The target was an AAA-ATPase from Pentapetalae, possibly a single domain of it: MDMRIELSYCGFEAFKFLAKNYLGIDSHELFETVRQQLEETKMTPADVAENLMPKSGSDDAETCLRRLMKALEEAKEEEMKRKAEEEEKQKEAEKLAKRRRRRKGRKKKWKMVQRRNMKHWRME

The starting design was a 63-residue minibinder: PSPSSRAARERVLQVARMASPGGDIRRAIRRFIRALERAVRRRPTMKAIRDLRAAREILRELQ

Computed backbone of the complex, before any changes:
Amino acid sequence: MDMRIELSYCGFEAFKFLAKNYLGIDSHELFETVRQQLEETKMTPADVAENLMPKSGSDDAETCLRRLMKALEEAKEEEMKRKAEEEEKQKEAEKLAKRRRRRKGRKKKWKMVQRRNMKHWRME
Amino acid sequence: PSPSSRAARERVLQVARMASPGGDIRRAIRRFIRALERAVRRRPTMKAIRDLRAAREILRELQ
């Protein structure tokens, strides 16, 4: 349960709005690929818009769309890398906690044995 | 207000609303301003300049 309000990521309808406004197109053969990428990758509408905006006077719609597609692919790769690093850190932390419990238990057992041995050496 | 200024303002509000389902658009507008500043730096088109100006105006009104 997460009741926090956070920035929404760009969906396909928002992307189509941006493509219409910045590229002047309602459809393109690459739209289906972008739709699939947006389902897999978190990117805000602001970042999508930035990638769609022509960077030179000769940029056509295909060039702008392929720039967005590359940015989406790179963002997906970064998220996968971050998740892998987070999982490795959690696995190492779990191993450390498990080792600390075993050492703590062994240390307590050793101290109990030492106290019992000392009692056996005393005179009646 | 000119037709192009009105269009730029509406465009910015639409982008911000799409990013802000809770209704507070200030964070989304700040992010869009940063994206627009990068876009204008790379290529100062009139559309991007108008959008940047409109976004800054909207943020001032909200603060």

The site on the target combined helical and loop surfaces. Helices contributed A14, F17, N21 and Y22, along with P45, A46 and the acidic D47 and E50. Loops supplied L7 and S8 in one stretch and M53 through S56 in another. The binder met this surface with three helices and their connecting loops.

All structures and outcomes here were computed, so they are predictions of binding rather than measurements. Each mutant was made from the template, the best design up to that point, and compared with it.

## Positions 32 and 35

The first mutant changed F to L at position 32 and A to M at position 35, both in the binder's second helix. F32 had rested on target A46, and A35 on A46 and E50.

Predicted affinity decreased sharply, and the template stayed. The model could not place the mutant reliably. Losing the ring or crowding the alanine's space could each have been responsible.

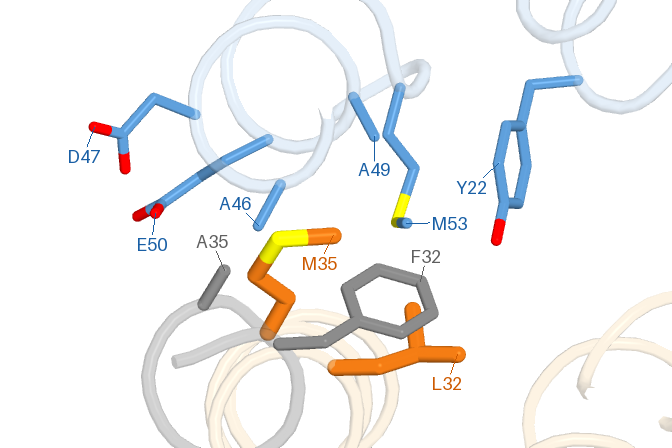
F to L at position 32 and A to M at position 35 are shown near target A46, E50 and M53, with old side chains gray, new ones orange and target residues blue. In every panel, a dashed line is a polar contact in that particular model; the text follows the consensus of the predictions, so the two can differ.

## Positions 32 and 51

Next came F to M at position 32 and D to S at position 51. F32 had touched target A46, while D51, in the third helix, had hydrogen-bonded to target Y22.

This pair also came out far behind in the prediction and was dropped. No dependable complex emerged. Methionine lacks phenylalanine's rigid face and serine has less reach than aspartate, but their effects could not be separated.

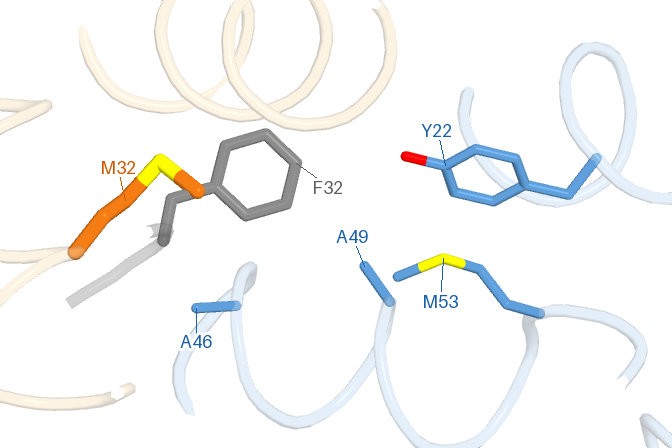
F to M at position 32 is shown with target Y22, A46, A49 and M53.

## Position 35

A single mutation, A to Y at position 35, replaced the methyl group lying against target A46 and E50.

The mutant was predicted to bind much worse and was discarded. Its placement was uncertain, but the likely explanation was steric: where a helix approaches its partner closely, a tyrosine ring can hold the surfaces apart.

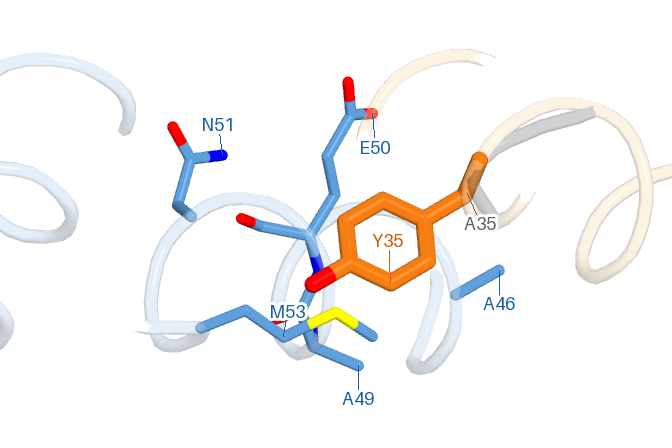
A to Y at position 35, laid onto the template's pose, is shown near target A46, A49 and E50.

## Positions 19 and 35

This mutant combined A to I at position 19 with A to L at position 35. A19, in the first helix, had touched target P45 and made a backbone-to-backbone hydrogen bond with S8. A35 had faced A46 and E50.

It was greatly inferior by the score, leaving the template unchanged. No trustworthy pose was found. Methionine, tyrosine and leucine at position 35 had now all accompanied large losses, suggesting a tight space, although only tyrosine had been tested alone.

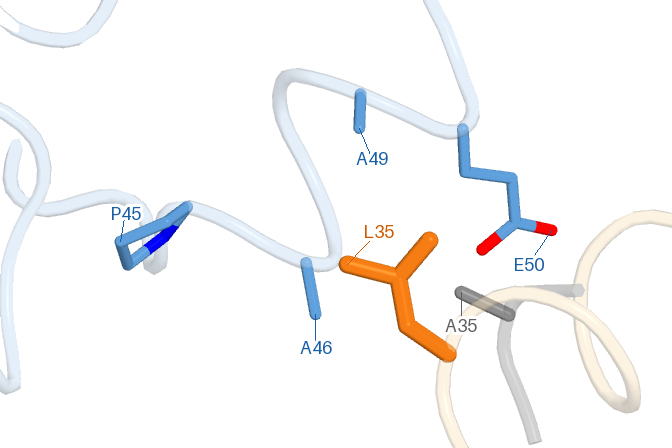
A to L at position 35 is shown with target P45, A46, A49 and E50.

## Positions 27 and 47

The mutations were R to S at position 27, in the second helix, and K to R at position 47, in the third. R27 had leaned on target L7. K47 had lain against Y22 and hydrogen-bonded to the backbone of N21.

Predicted affinity decreased, and neither mutation was kept. R47 preserved the lysine's interactions, whereas S27 made no lasting contact. Lost packing on L7 was thus a plausible, unproven cause.

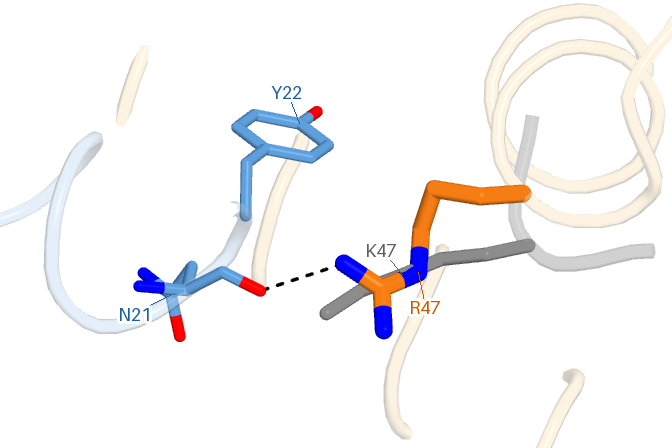
K to R at position 47 is shown beside target N21 and Y22.

## Position 43

R to D at position 43 reversed the charge of a binder loop residue that had touched target K55 and S56.

The mutation was expected to hurt and was set aside. D43 still touched K55 but no longer S56, while binder R27 gained a salt bridge to target E6. Aspartate formed no salt bridge with the lysine and was probably too short and polar to cover this loop.

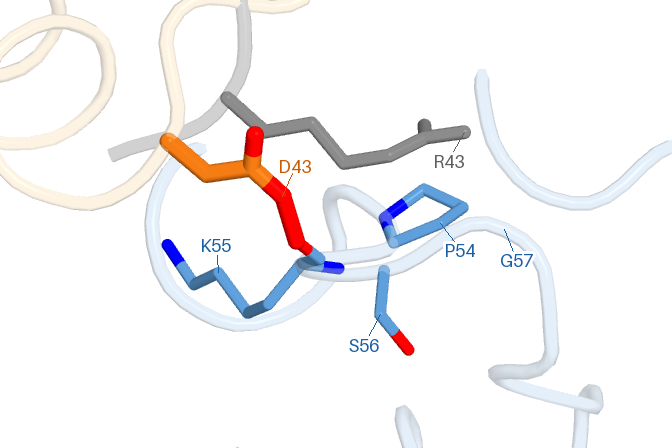
R to D at position 43 is shown with target P54, K55, S56 and G57.

## Position 28

A to V at position 28 enlarged a second-helix residue that had only grazed target L7.

The mutant fell far behind in the prediction and was not retained. It had no reliable pose, and so faint an original contact explained little. Valine's branched side chain may have disturbed the helix or its packing.

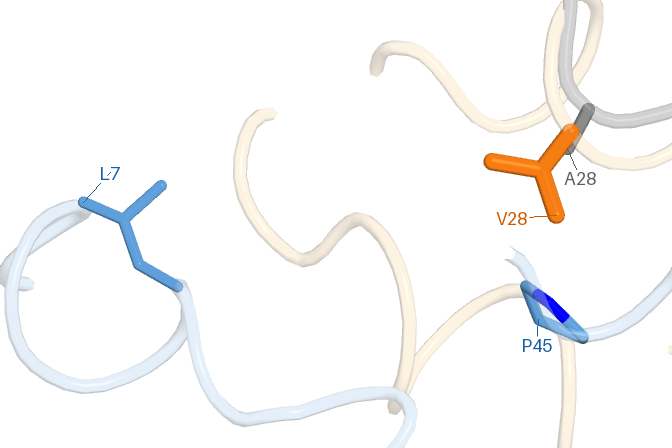
A to V at position 28 is shown near target L7 and P45.

## Positions 31 and 47

Aromatic rings entered through R to Y at position 31 and K to F at position 47. R31, in the second helix, had touched target L7 and T44 and formed a salt bridge with D47. Binder K47 had engaged Y22 and the N21 backbone.

The mutant was predicted to bind worse, so the template stood. Y31 kept only L7, and F47 only Y22. Packing on target K55 also passed from binder R42 to T45. The rings apparently did not repay the polar interactions they displaced.

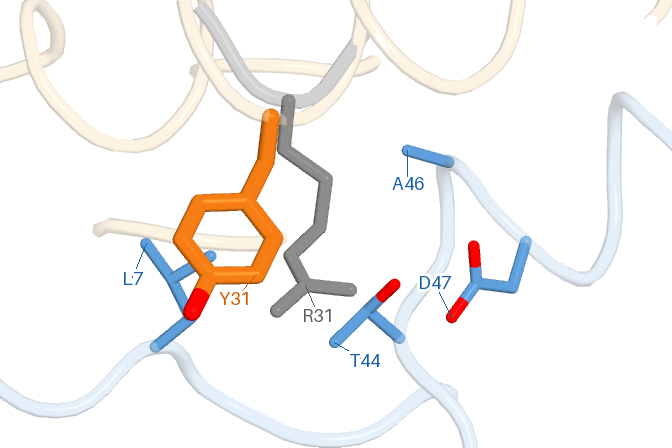
R to Y at position 31 is shown with target L7, T44, A46 and D47.

## Position 31

R to M at position 31 altered only the arginine that had reached target L7, T44 and D47.

This mutant was inferior by the score and was dropped. M31 retained L7 but lost T44 and the salt bridge. In this template, the arginine's wider set of interactions seemed worth more than a flexible, uncharged chain.

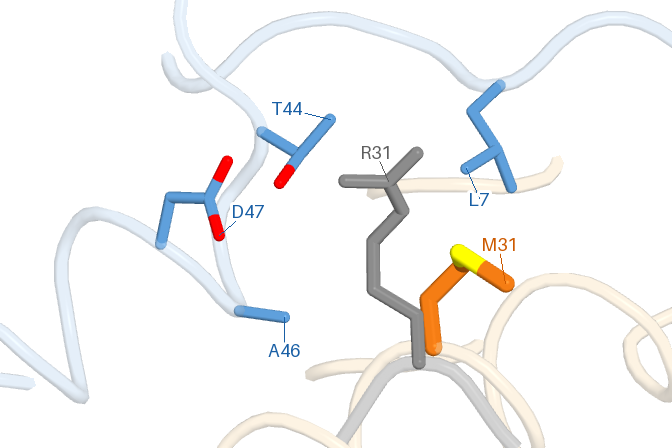
R to M at position 31 is shown with target L7, T44, A46 and D47.

## Positions 10 and 18

The first helix received E to I at position 10 and M to F at position 18. E10 had made no persistent contact, while M18 had lain on target A14 and F17.

Predicted affinity increased, and this mutant became the template. F18 kept those contacts and added P45, while I10 stayed clear of the target. The ring probably filled the nonpolar patch more completely, though an indirect contribution from I10 remained possible.

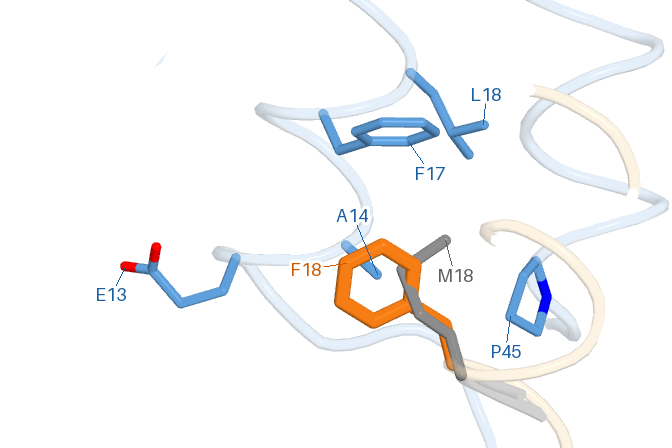
M to F at position 18 is shown among target A14, F17, L18 and P45.

## Positions 11 and 14

In the same helix, R to F at position 11 accompanied Q to L at position 14. R11 had originally touched target N21 and Y22, and Q14 had rested on F17.

The mutations were expected to hurt badly and were discarded. The model found no convincing arrangement. This edge of the site may favor some polarity, but neither mutation was isolated.

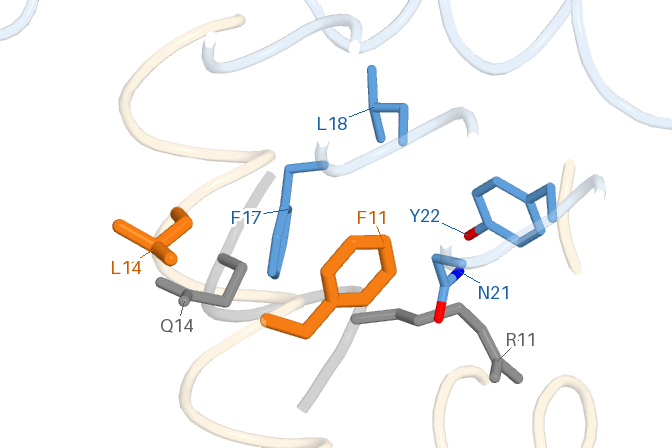
R to F at position 11 and Q to L at position 14 are shown near target F17, N21 and Y22.

## Position 38

R to E at position 38 replaced a second-helix arginine that had formed salt bridges with target D47 and E50 and packed against the latter.

Predicted affinity decreased steeply, and the template was retained. Although the pose was uncertain, the chemistry suggested a cause: a carboxylate facing acidic residues would turn attraction into repulsion.

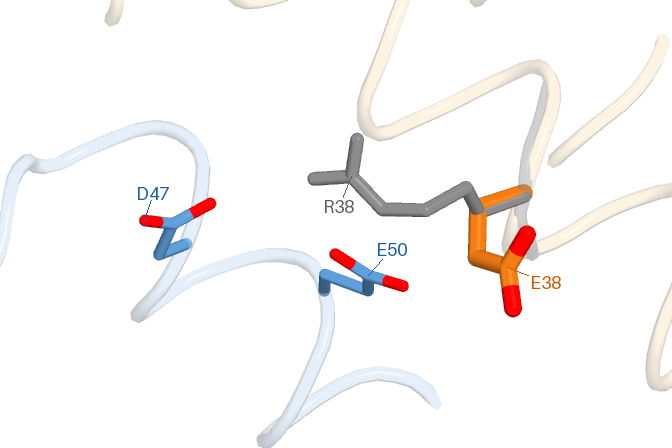
R to E at position 38, laid onto the template's pose, is shown with target D47 and E50.

## Positions 18 and 47

This mutant paired F to L at position 18 with K to M at position 47. F18 had covered target A14, F17 and P45, and K47 had engaged Y22 and the N21 backbone.

It was predicted to bind much worse and went no further. The new leucine touched target A14, L18 and P45 but lost F17. M47 gave up the hydrogen bond while touching Y22, M53 and P54. Other contacts shifted too, with binder R43 leaving S56. The added nonpolar contacts apparently could not replace the ring and the hydrogen bond.

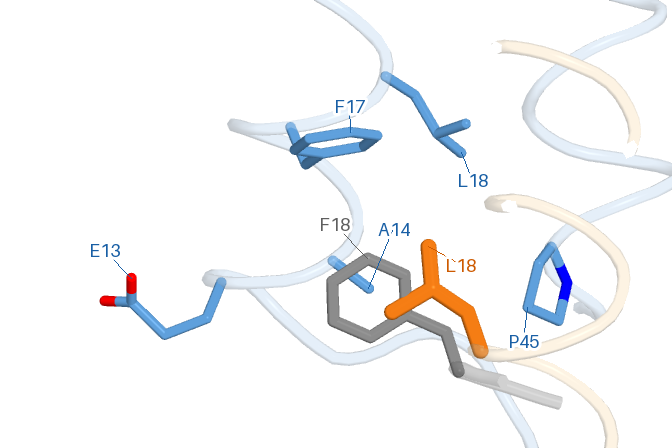
F to L at position 18 is shown among target A14, F17, L18 and P45.

## Position 43 again

R to L at position 43 changed the loop arginine, which in this template had touched target K55 and S56 and hydrogen-bonded to the K55 backbone.

The mutant came out far ahead in the prediction and became the template. L43 lost the hydrogen bond but kept the packing and extended it to P54. Leucine probably suited the proline ring and the lysine's hydrocarbon stem better than either arginine or aspartate, and it removed a positive charge beside K55.

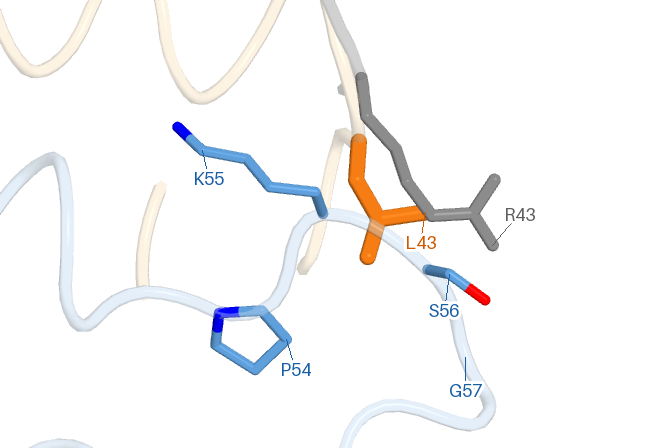
R to L at position 43 is shown with target P54, K55, S56 and G57.

## Positions 18 and 47 again

The mutations were F to E at position 18 and K to T at position 47. The ring had sat on target A14, F17 and P45, and the lysine on Y22, with a bond to the N21 backbone.

The result was far inferior by the score and was not kept. E18 merely brushed S8, A14 and P45, and T47 retained only Y22. Binder R11 gained contacts with F17 and N21, but R27 left L7 and R38 lost its bridge to D47. A charge on the nonpolar patch and a shortened residue 47 plausibly unsettled the wider interface.

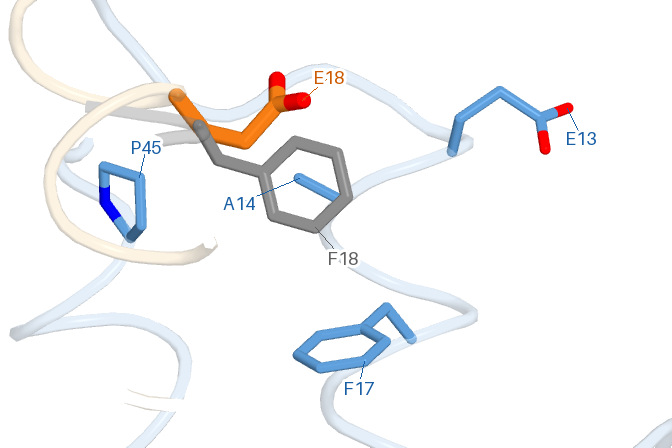
F to E at position 18 is shown near target A14, F17 and P45.

## Positions 19 and 43

A to E at position 19 was combined with L to R at position 43. A19 had touched target P45 and bonded to the S8 backbone, while L43 had covered P54, K55 and S56.

Predicted affinity decreased greatly, so the template held. E19 touched S8, T44 and P45 but lost the backbone hydrogen bond. R43 gave up P54, and binder R27 lost L7. Restoring the arginine probably explained part of the loss, and glutamate may also have obstructed the close backbone approach.

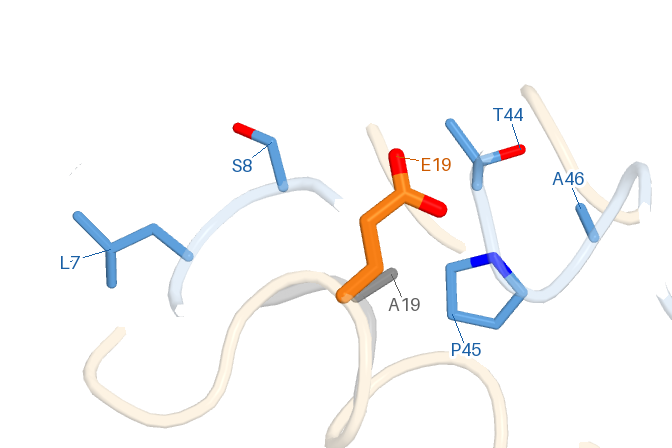
A to E at position 19 is shown with target L7, S8, T44 and P45.

## Positions 11 and 31

This mutant carried R to T at position 11 and R to V at position 31. R11 had touched target N21. R31 had contacted L7 and T44, with a hydrogen bond to T44 and a salt bridge to D47.

It was predicted to bind better, and both mutations were kept. T11 packed on N21 and hydrogen-bonded to it, while binder K47 moved its bond from that residue's backbone to its side chain. V31 retained only L7. Since methionine had shed similar contacts and fallen behind, the gain may have come from the interactions around N21, though valine's own effect was unresolved.

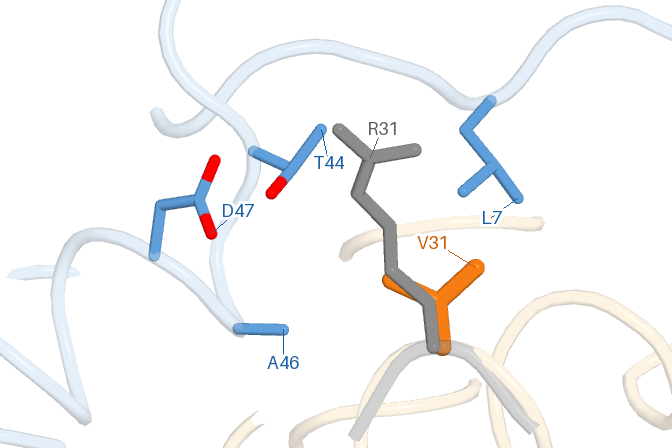
R to V at position 31 is shown with target L7, T44, A46 and D47.

## What the target favored

That mutant was the best design overall: PSPSSRAARITVLQVARFASPGGDIRRAIRVFIRALERAVRRLPTMKAIRDLRAAREILRELQ

It differed from the start at I10, T11, F18, V31 and L43, had a confidently modelled interface, and was predicted to bind far better.

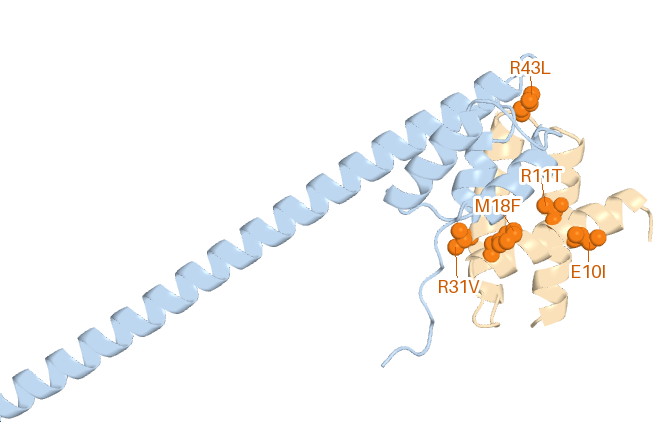
The final complex is shown with the target pale blue, the binder pale orange and the side chains that differ from the start as orange spheres.

The clearest preferences in the predictions came from single mutations. They favored leucine over arginine or aspartate at binder position 43, against the target's P54 to S56 loop, and arginine at position 38, facing D47 and E50. They also favored the small alanines at positions 28 and 35.

Paired mutations gave more tentative support to an aromatic ring at position 18 over target A14, F17 and P45, to alanine at 19 beside the S8 backbone, and to phenylalanine at 32 on A46. Around target N21 and Y22, the predictions favored the hydrogen-bonding set of binder T11, K47 and D51. Binder R27 and V31 covered target L7, and the salt bridge from position 31 was dispensable in the final combination.

The predictions argued against bulk at the closely fitted alanines, acidic side chains at positions 18, 38 and 43, and exchanging the hydrogen bond at position 47 for nonpolar contact alone.